Researcher: The target is an AlpA family phage regulatory protein from Acidobacteriota, with this sequence: MDMDEITGKTSIKSVQQTADVKVRAKLRLGEVERLIKKYRIIVPCLSRQTLQSMCEDGTFETAGSRPTRLGWLVYEDSFWKWARGMEINL

The starting binder is a 120-residue nanobody: ELQLVESGGGLVQAGGSLTVSCAASGDISDAITNGWSRQAPGKERELVAEIFLLGTYWYADTVKGRFTISRDNAKNTLYLQMNSLKPEDTAMYYCAAGFLRAKSIVTTHWGQGTQVTVSG

In silico complex, binder last:
């Protein structure tokens, strides 16, 4: 029995047989803005123009080298790596 | 204080399988990342597998196709299923939960580790 199915998690994320070695969630810039605001990564949140330039200059790793029909798609792990880079030791 | 306690380590023959578990004393469902790292004697700790808040998974090249990370939010438990084990996988295995706190500080909680030893 796949333990992930019992808890109501996405059942397609079973352990061995269906696992991909790497699965990367993609974030539209609206989602990036929402996460920056929710977690107060930078206050006030970066402008849409600044976020777009960060996709263009490679600060965010994106799906593709230019925006899609949904705009830029930022990989989740790249977003958190950037957010961690804002870390300050106390 | 959040505590992470690993279990399930032990001695296993090469080619065998083992699942290590990490029980959290509190809610880890809003951790931005959960992961497993390992440290062999005389080596630096290395990240082995990571699962992110929104569903991204990552594995080190040395374990791709053999290890599977999963999280059971209802049980506050992180798992690492290890298949086709090799002597090179021998290490102390540590789980971690990373939380993004005020001022973009990531607070990482670590467990005490569970030993996995692969013979043969």
């Amino acid at each position: 029995m796949d333990m992930d199915e019992i808890t109501g998690k996405t059942s397609i994320k079973s352990v061995q047989q269906t696992a991909d070695v790497k699965v990367r969630a993609k974030l539209r810039l609206g989602e990036v803005e929402r996460l920056i605001k929710k977690y107060r990564i930078i206050v006030p949140c970066l402008s849409r123009q600044t976020l777009q330039s960060m996709c263009e200059d490679g600060t965010f790793e994106t799906a593709g080298s230019r925006p899609t029909r949904l705009g830029w798609l930022v990989y989740e792990d790249s977003f958190w790596k950037w957010a961690r880079g804002m870390e300050i030791n106390l | 204080e959040l505590q992470l306690v690993e279990s399930g380590g032990g001695l296993v023959q090469a080619g065998g399988s083992l699942t290590v578990s990490c029980a959290a004393s509190g809610d880890i469902s809003d951790a931005i990342t959960n992961g497993w790292s390992r440290q062999a004697p005389g080596k630096e700790r290395e990240l082995v597998a990571e699962i992110f808040l929104l569903g991204t998974y990552w594995y080190a090249d040395t374990v791709k196709g053999r290890f599977t990370i999963s999280r059971d939010n209802a049980k506050n438990t992180l798992y690492l299923q290890m298949n086709s084990l090799k002597p090179e996988d021998t290490a102390m295995y540590y789980c971690a939960a990373g939380f993004l706190r005020a001022k973009s500080i990531v607070t990482t909680h670590w467990g005490q580790g569970t030993q996995v030893t692969v013979s043969g």

Where does it sit?

Modeller: On target helices bearing Tyr39, Glu76, Asp77, Trp80 and Arg84, and on a strand and loop running from Lys22 to Ala25. Numbering is sequential along each chain and follows no antibody scheme. Every structure and binding effect here is a computer prediction, not a measurement. Each mutant is compared with the template, the best design so far.

Researcher: In the model, do the binder mutations Thr56→Gln and Ser104→Lys tighten or loosen the complex?

Modeller: They loosen the modelled complex greatly. Thr56, in CDR2, hydrogen-bonds to the target's Glu76 and Ala25 backbone while resting against Arg24 and Asp77. Ser104, in CDR3, bonds to the backbone of target Ile41. The mutant has no reliable placement, and either longer side chain could be responsible.

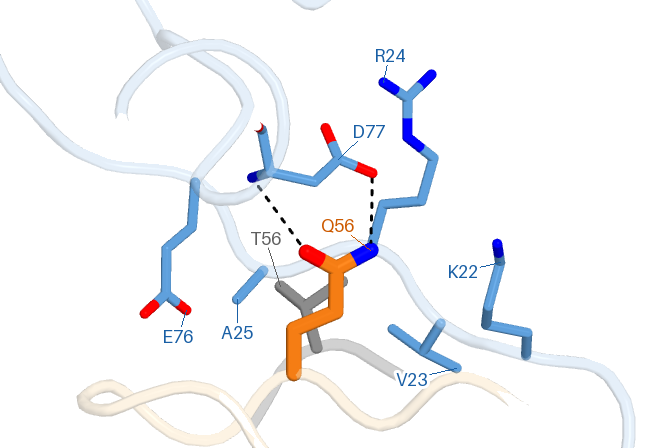
Thr56→Gln near target Arg24, Ala25 and Glu76, with the old side chain gray, the new one orange and target residues blue. The close-ups each come from a single predicted structure, whose polar contacts are dashed; a bond that most other predictions lack is treated as absent in the text.

Researcher: Are Thr56→Ser and Tyr57→Ile expected to increase affinity?

Modeller: No, little change is expected, so the template stays. Serine keeps the hydroxyl and the hydrogen bonds, though it loses contact with target Arg24 and Asp77. Binder residue 57 pairs backbone to backbone with target Val23, which isoleucine also manages.

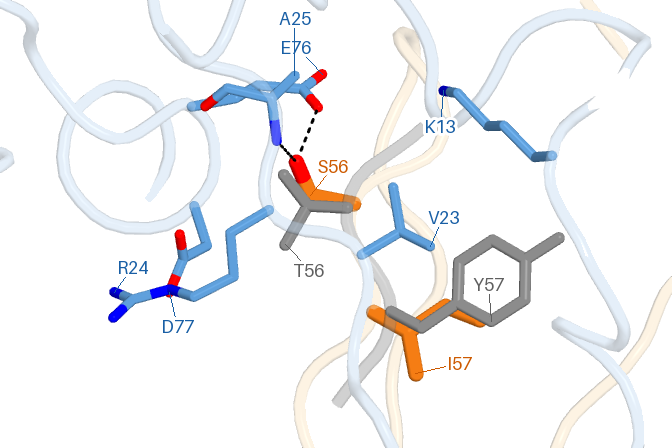
Thr56→Ser and Tyr57→Ile beside target Val23, Ala25 and Glu76.

Researcher: Tell me plainly whether Phe52→Asn helps or harms binding.

Modeller: It harms predicted binding severely. This CDR2 ring lies against the target's Glu76, Asp77 and Trp80. No dependable pose emerges with asparagine, which is presumably too small and polar to replace that broad surface.

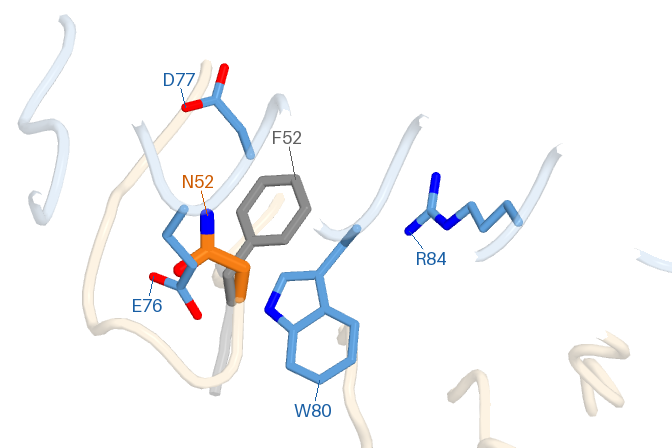
Phe52→Asn overlaid on the template's pose, by target Glu76, Asp77 and Trp80.

Researcher: How does the mutant with Thr33→Ser and Tyr57→Ile fare?

Modeller: About equally in the prediction, and it isn't kept. In CDR1, serine preserves threonine's hydrogen bond to target Arg84 but not its packing. The binder shifts, and the Ile57 backbone bonds to target Lys22 instead of Val23. The hydroxyl may be what counts at position 33.

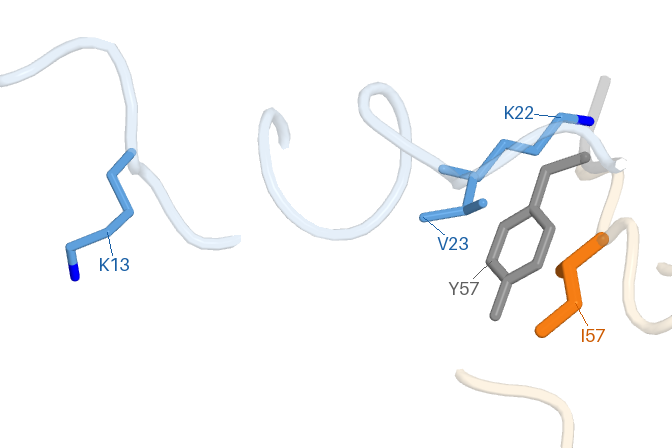
Tyr57→Ile with target Lys13, Lys22 and Val23.

Researcher: How do Ile32→Val and Tyr59→Leu change affinity?

Modeller: They probably lower it, according to the model. Ile32 in CDR1 nestles against target Tyr39 and Trp80, while Tyr59 in CDR2 only grazes target Asp20. Shorter valine might fill the space by those rings less well, but the pose is uncertain and neither mutation is isolated.

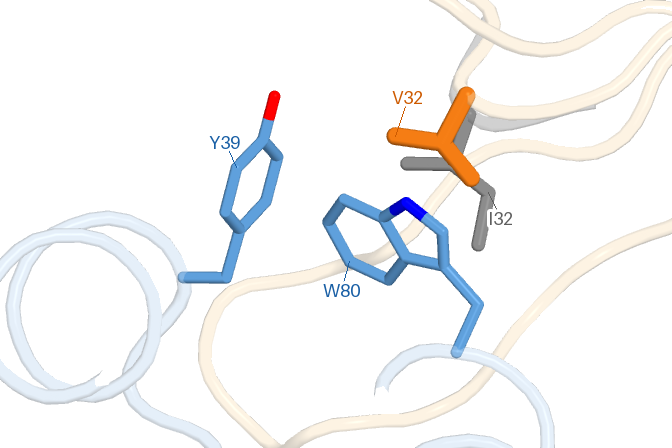
Ile32→Val overlaid on the template's pose, near target Tyr39 and Trp80.

Researcher: Do Gly98→Asp and Lys103→Gly tighten or loosen the complex?

Modeller: They tighten the modelled complex, and this mutant becomes the template. Neither CDR3 position had a steady contact before. Now Asp98 forms a salt bridge with target Arg84, and Gly103 brushes Arg40 and Met86 through Ile88. As the binder shifts, its Leu53 replaces Ile32 against target Tyr39. The new charge pair is a plausible cause, though removing a lysine near Arg40 could also help.

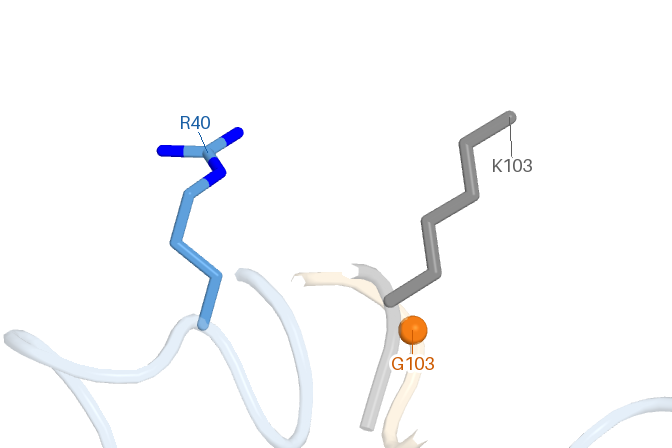
Lys103→Gly beside target Arg40.

Researcher: Should Phe52→Glu with Leu53→Tyr increase affinity?

Modeller: No, a large decrease is expected, with no trustworthy pose. Both original CDR2 residues lean on target Trp80. Glutamate would bring negative charge beside target Glu76 and Asp77, and tyrosine might crowd leucine's place by Tyr39.

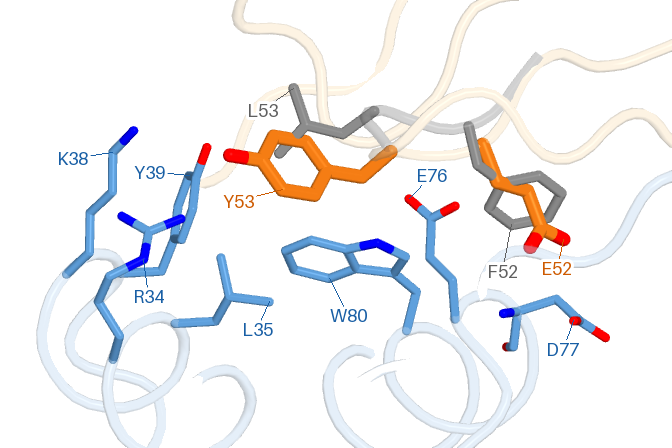
Phe52→Glu and Leu53→Tyr overlaid on the template's pose, among target Tyr39, Glu76, Asp77 and Trp80.

Researcher: Do Ile32→Phe and Thr56→Arg help or harm?

Modeller: They harm computed binding badly. In the template, Ile32 contacts target Trp80 and Arg84, and Thr56 bonds to Ala25 and Glu76. Both replacements are bulkier and may not fit, even with acidic target residues near the arginine. The model cannot place this mutant with confidence.

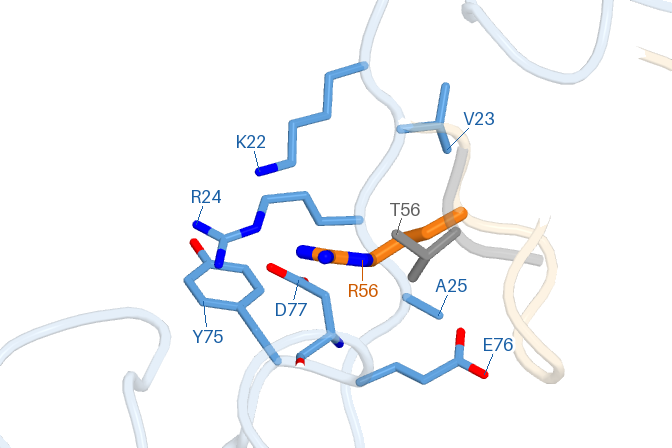
Thr56→Arg overlaid on the template's pose, near target Arg24, Glu76 and Asp77.

Researcher: How does Trp58→Ser fare against the template?

Modeller: It fares better in the prediction and is carried forward. The CDR2 tryptophan only skims target Lys22 in the template, whereas serine sits against it. The binder moves, bringing its Leu54 onto target Leu27, while Ile32 leaves target Arg84 and Ser104 loses its bond to target Ile41. Shedding a large, little-used ring may let CDR2 settle better.

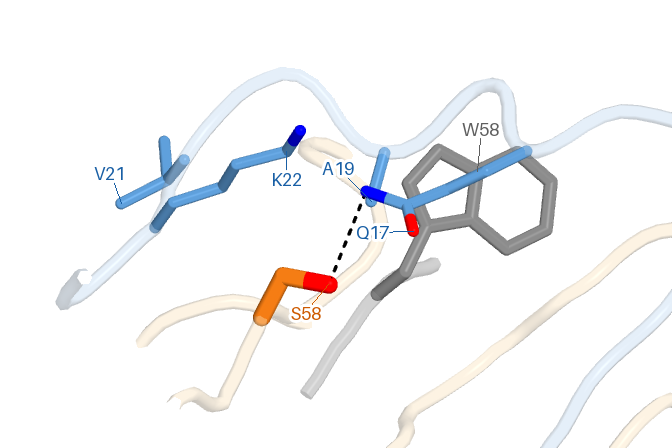
Trp58→Ser near target Val21 and Lys22.

Researcher: What do Ser58→Gln and Val106→Lys do to affinity?

Modeller: They probably lower it, as modelled. Gln58 gives up target Lys22 for a faint touch on Asp77. In CDR3, Val106 rested on target Arg84, but lysine lies against Glu87 instead, and binder Ser104 comes away from target Met86. Lost packing may outweigh the contacts gained in the shifted pose.

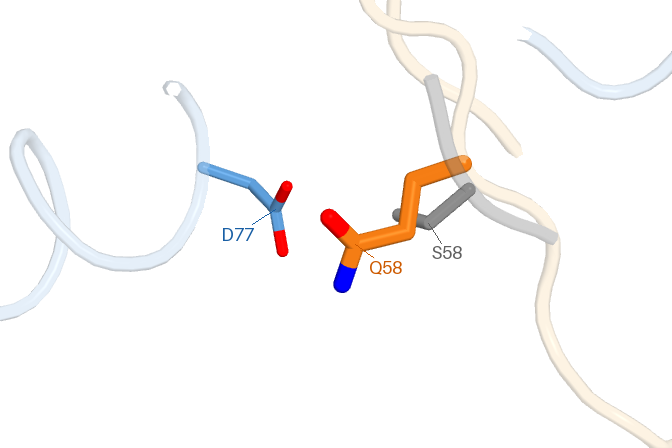
Ser58→Gln near target Asp77, with the old binder overlaid on the new pose.

Researcher: Do Thr56→Leu and Gly103→Pro make the complex tighter or looser?

Modeller: Much looser in the model, with no settled arrangement. Leucine lacks the hydroxyl that Thr56 offers to target Ala25 and Glu76. Proline would restrict the CDR3 backbone where glycine approaches target Ile88. Either could explain the loss.

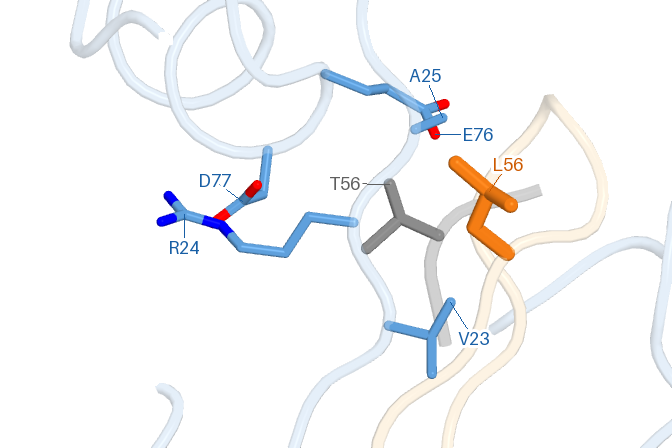
Thr56→Leu overlaid on the template's pose, by target Arg24, Ala25 and Glu76.

Researcher: Is Gly55→Tyr expected to increase affinity?

Modeller: No, a steep decrease is expected. The backbone of this CDR2 glycine hydrogen-bonds to target Glu76, as do those of its neighbours. The mutant's placement is unreliable, but the loop likely needs a shape or clearance that tyrosine cannot provide.

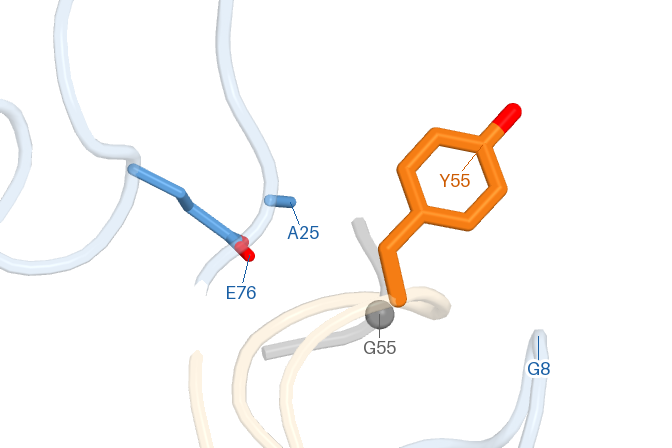
Gly55→Tyr overlaid on the template's pose, near target Ala25 and Glu76.

Researcher: Plainly, does Thr108→Ser help or harm?

Modeller: It harms predicted binding. Neither residue at this CDR3 position touches the target steadily, so direct contacts don't explain it. The pose shifts and puts binder Lys64 near target Lys22, a possible source of repulsion.

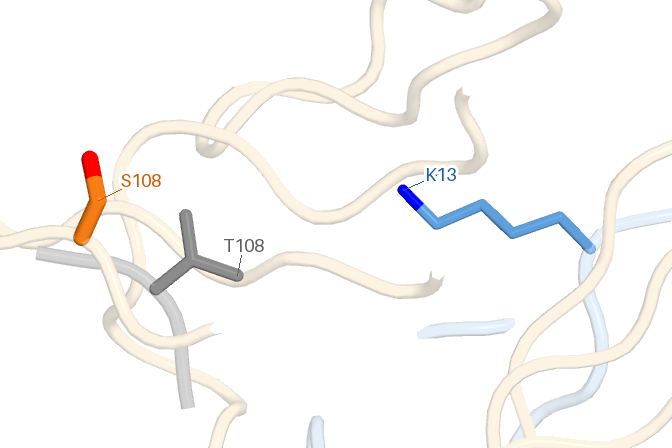
Thr108→Ser with target Lys13.

Researcher: How does the mutant with Asn34→Met and Ile105→Arg fare?

Modeller: Better, by the prediction, and both mutations join the template. In CDR3, Ile105 hardly reached target Glu87, while arginine lies along it and forms a salt bridge. Binder Thr56 loses its packing on target Glu76 but keeps its hydrogen bonds. Position 34, in CDR1, has no steady contact before or after. The bridge is the visible explanation, but methionine could contribute indirectly.

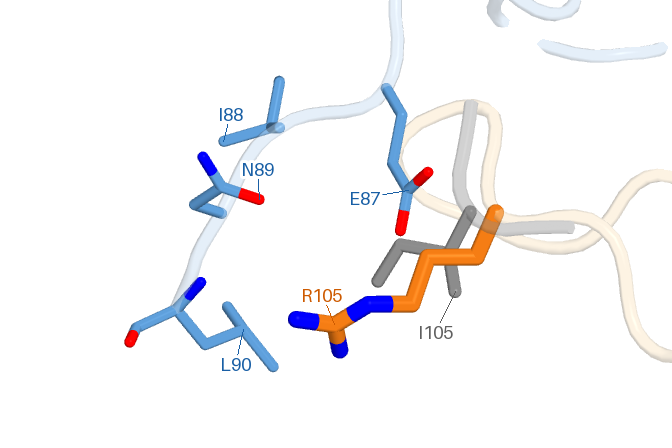
Ile105→Arg beside target Glu87 and Ile88.

Researcher: How does Met34→Tyr change affinity?

Modeller: It probably lowers it, the model suggests. The binder shifts, yet neither side chain holds a target contact, leaving the cause unclear. The ring may disturb the nanobody's own packing.

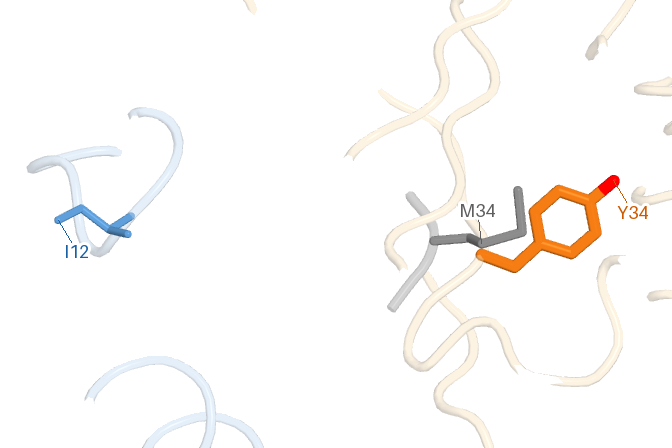
Met34→Tyr with target Ile12.

Researcher: Do Asp30→Ser and Thr56→Glu tighten or loosen the complex?

Modeller: They loosen the predicted complex sharply, leaving no credible pose. Serine cannot keep the salt bridge from Asp30, in CDR1, to target Lys38. Glutamate would replace Thr56's small hydrogen-bonding side chain with an acid beside target Glu76 and Asp77. Both changes plausibly cost something.

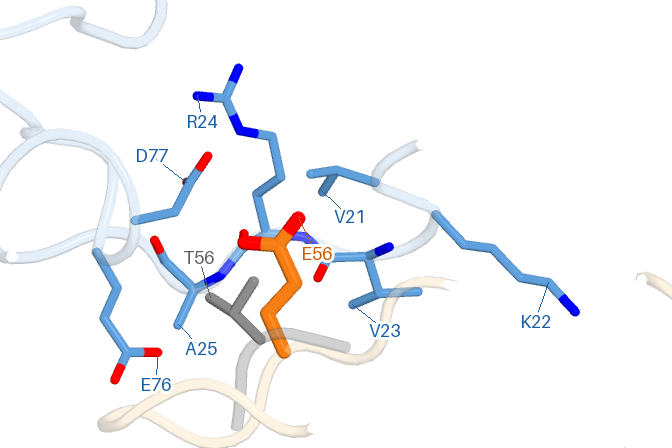
Thr56→Glu overlaid on the template's pose, near target Arg24, Glu76 and Asp77.

Researcher: Which design ranks highest overall?

Modeller: The one carrying Asn34→Met, Trp58→Ser, Gly98→Asp, Lys103→Gly and Ile105→Arg. Its predicted binding is far better than the start's, and its interface is modelled with confidence. Its sequence is: ELQLVESGGGLVQAGGSLTVSCAASGDISDAITMGWSRQAPGKERELVAEIFLLGTYSYADTVKGRFTISRDNAKNTLYLQMNSLKPEDTAMYYCAADFLRAGSRVTTHWGQGTQVTVSG

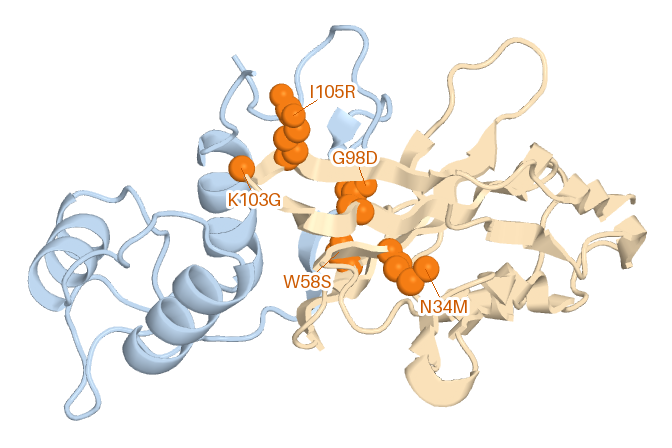
The final complex, with the target pale blue, the binder pale orange and side chains that differ from the start as orange spheres.

Researcher: So what does this target want from a binder?

Modeller: The predictions favor a CDR2 whose backbone, from Leu53 through Thr56, hydrogen-bonds to target Glu76, with glycine at 55 and a small hydroxyl side chain at 56. They favor hydrophobic cover for target Trp80, supplied by the binder's aromatic Phe52 along with Ile32, Leu53 and Leu100. Around that core, they favor complementary charges: binder Asp30 with target Lys38, Asp98 with Arg84, and Arg105 with Glu87.

On the binder, small residues appear to suit 58 and 103, where glycine's backbone ends up bonded to target Ile88. Val106 adds packing on target Arg84. Position 57 works largely through its backbone and accepts isoleucine, and 33 accepts serine.

The things to avoid are losing the ring at 52, adding bulk at 55, and probably placing acids near target Glu76 and Asp77. Every mutant with a larger residue at 56 ranks far worse, though each has a second mutation. Even positions without steady contacts deserve care, since the predictions prefer methionine to tyrosine at 34 and threonine to serine at 108.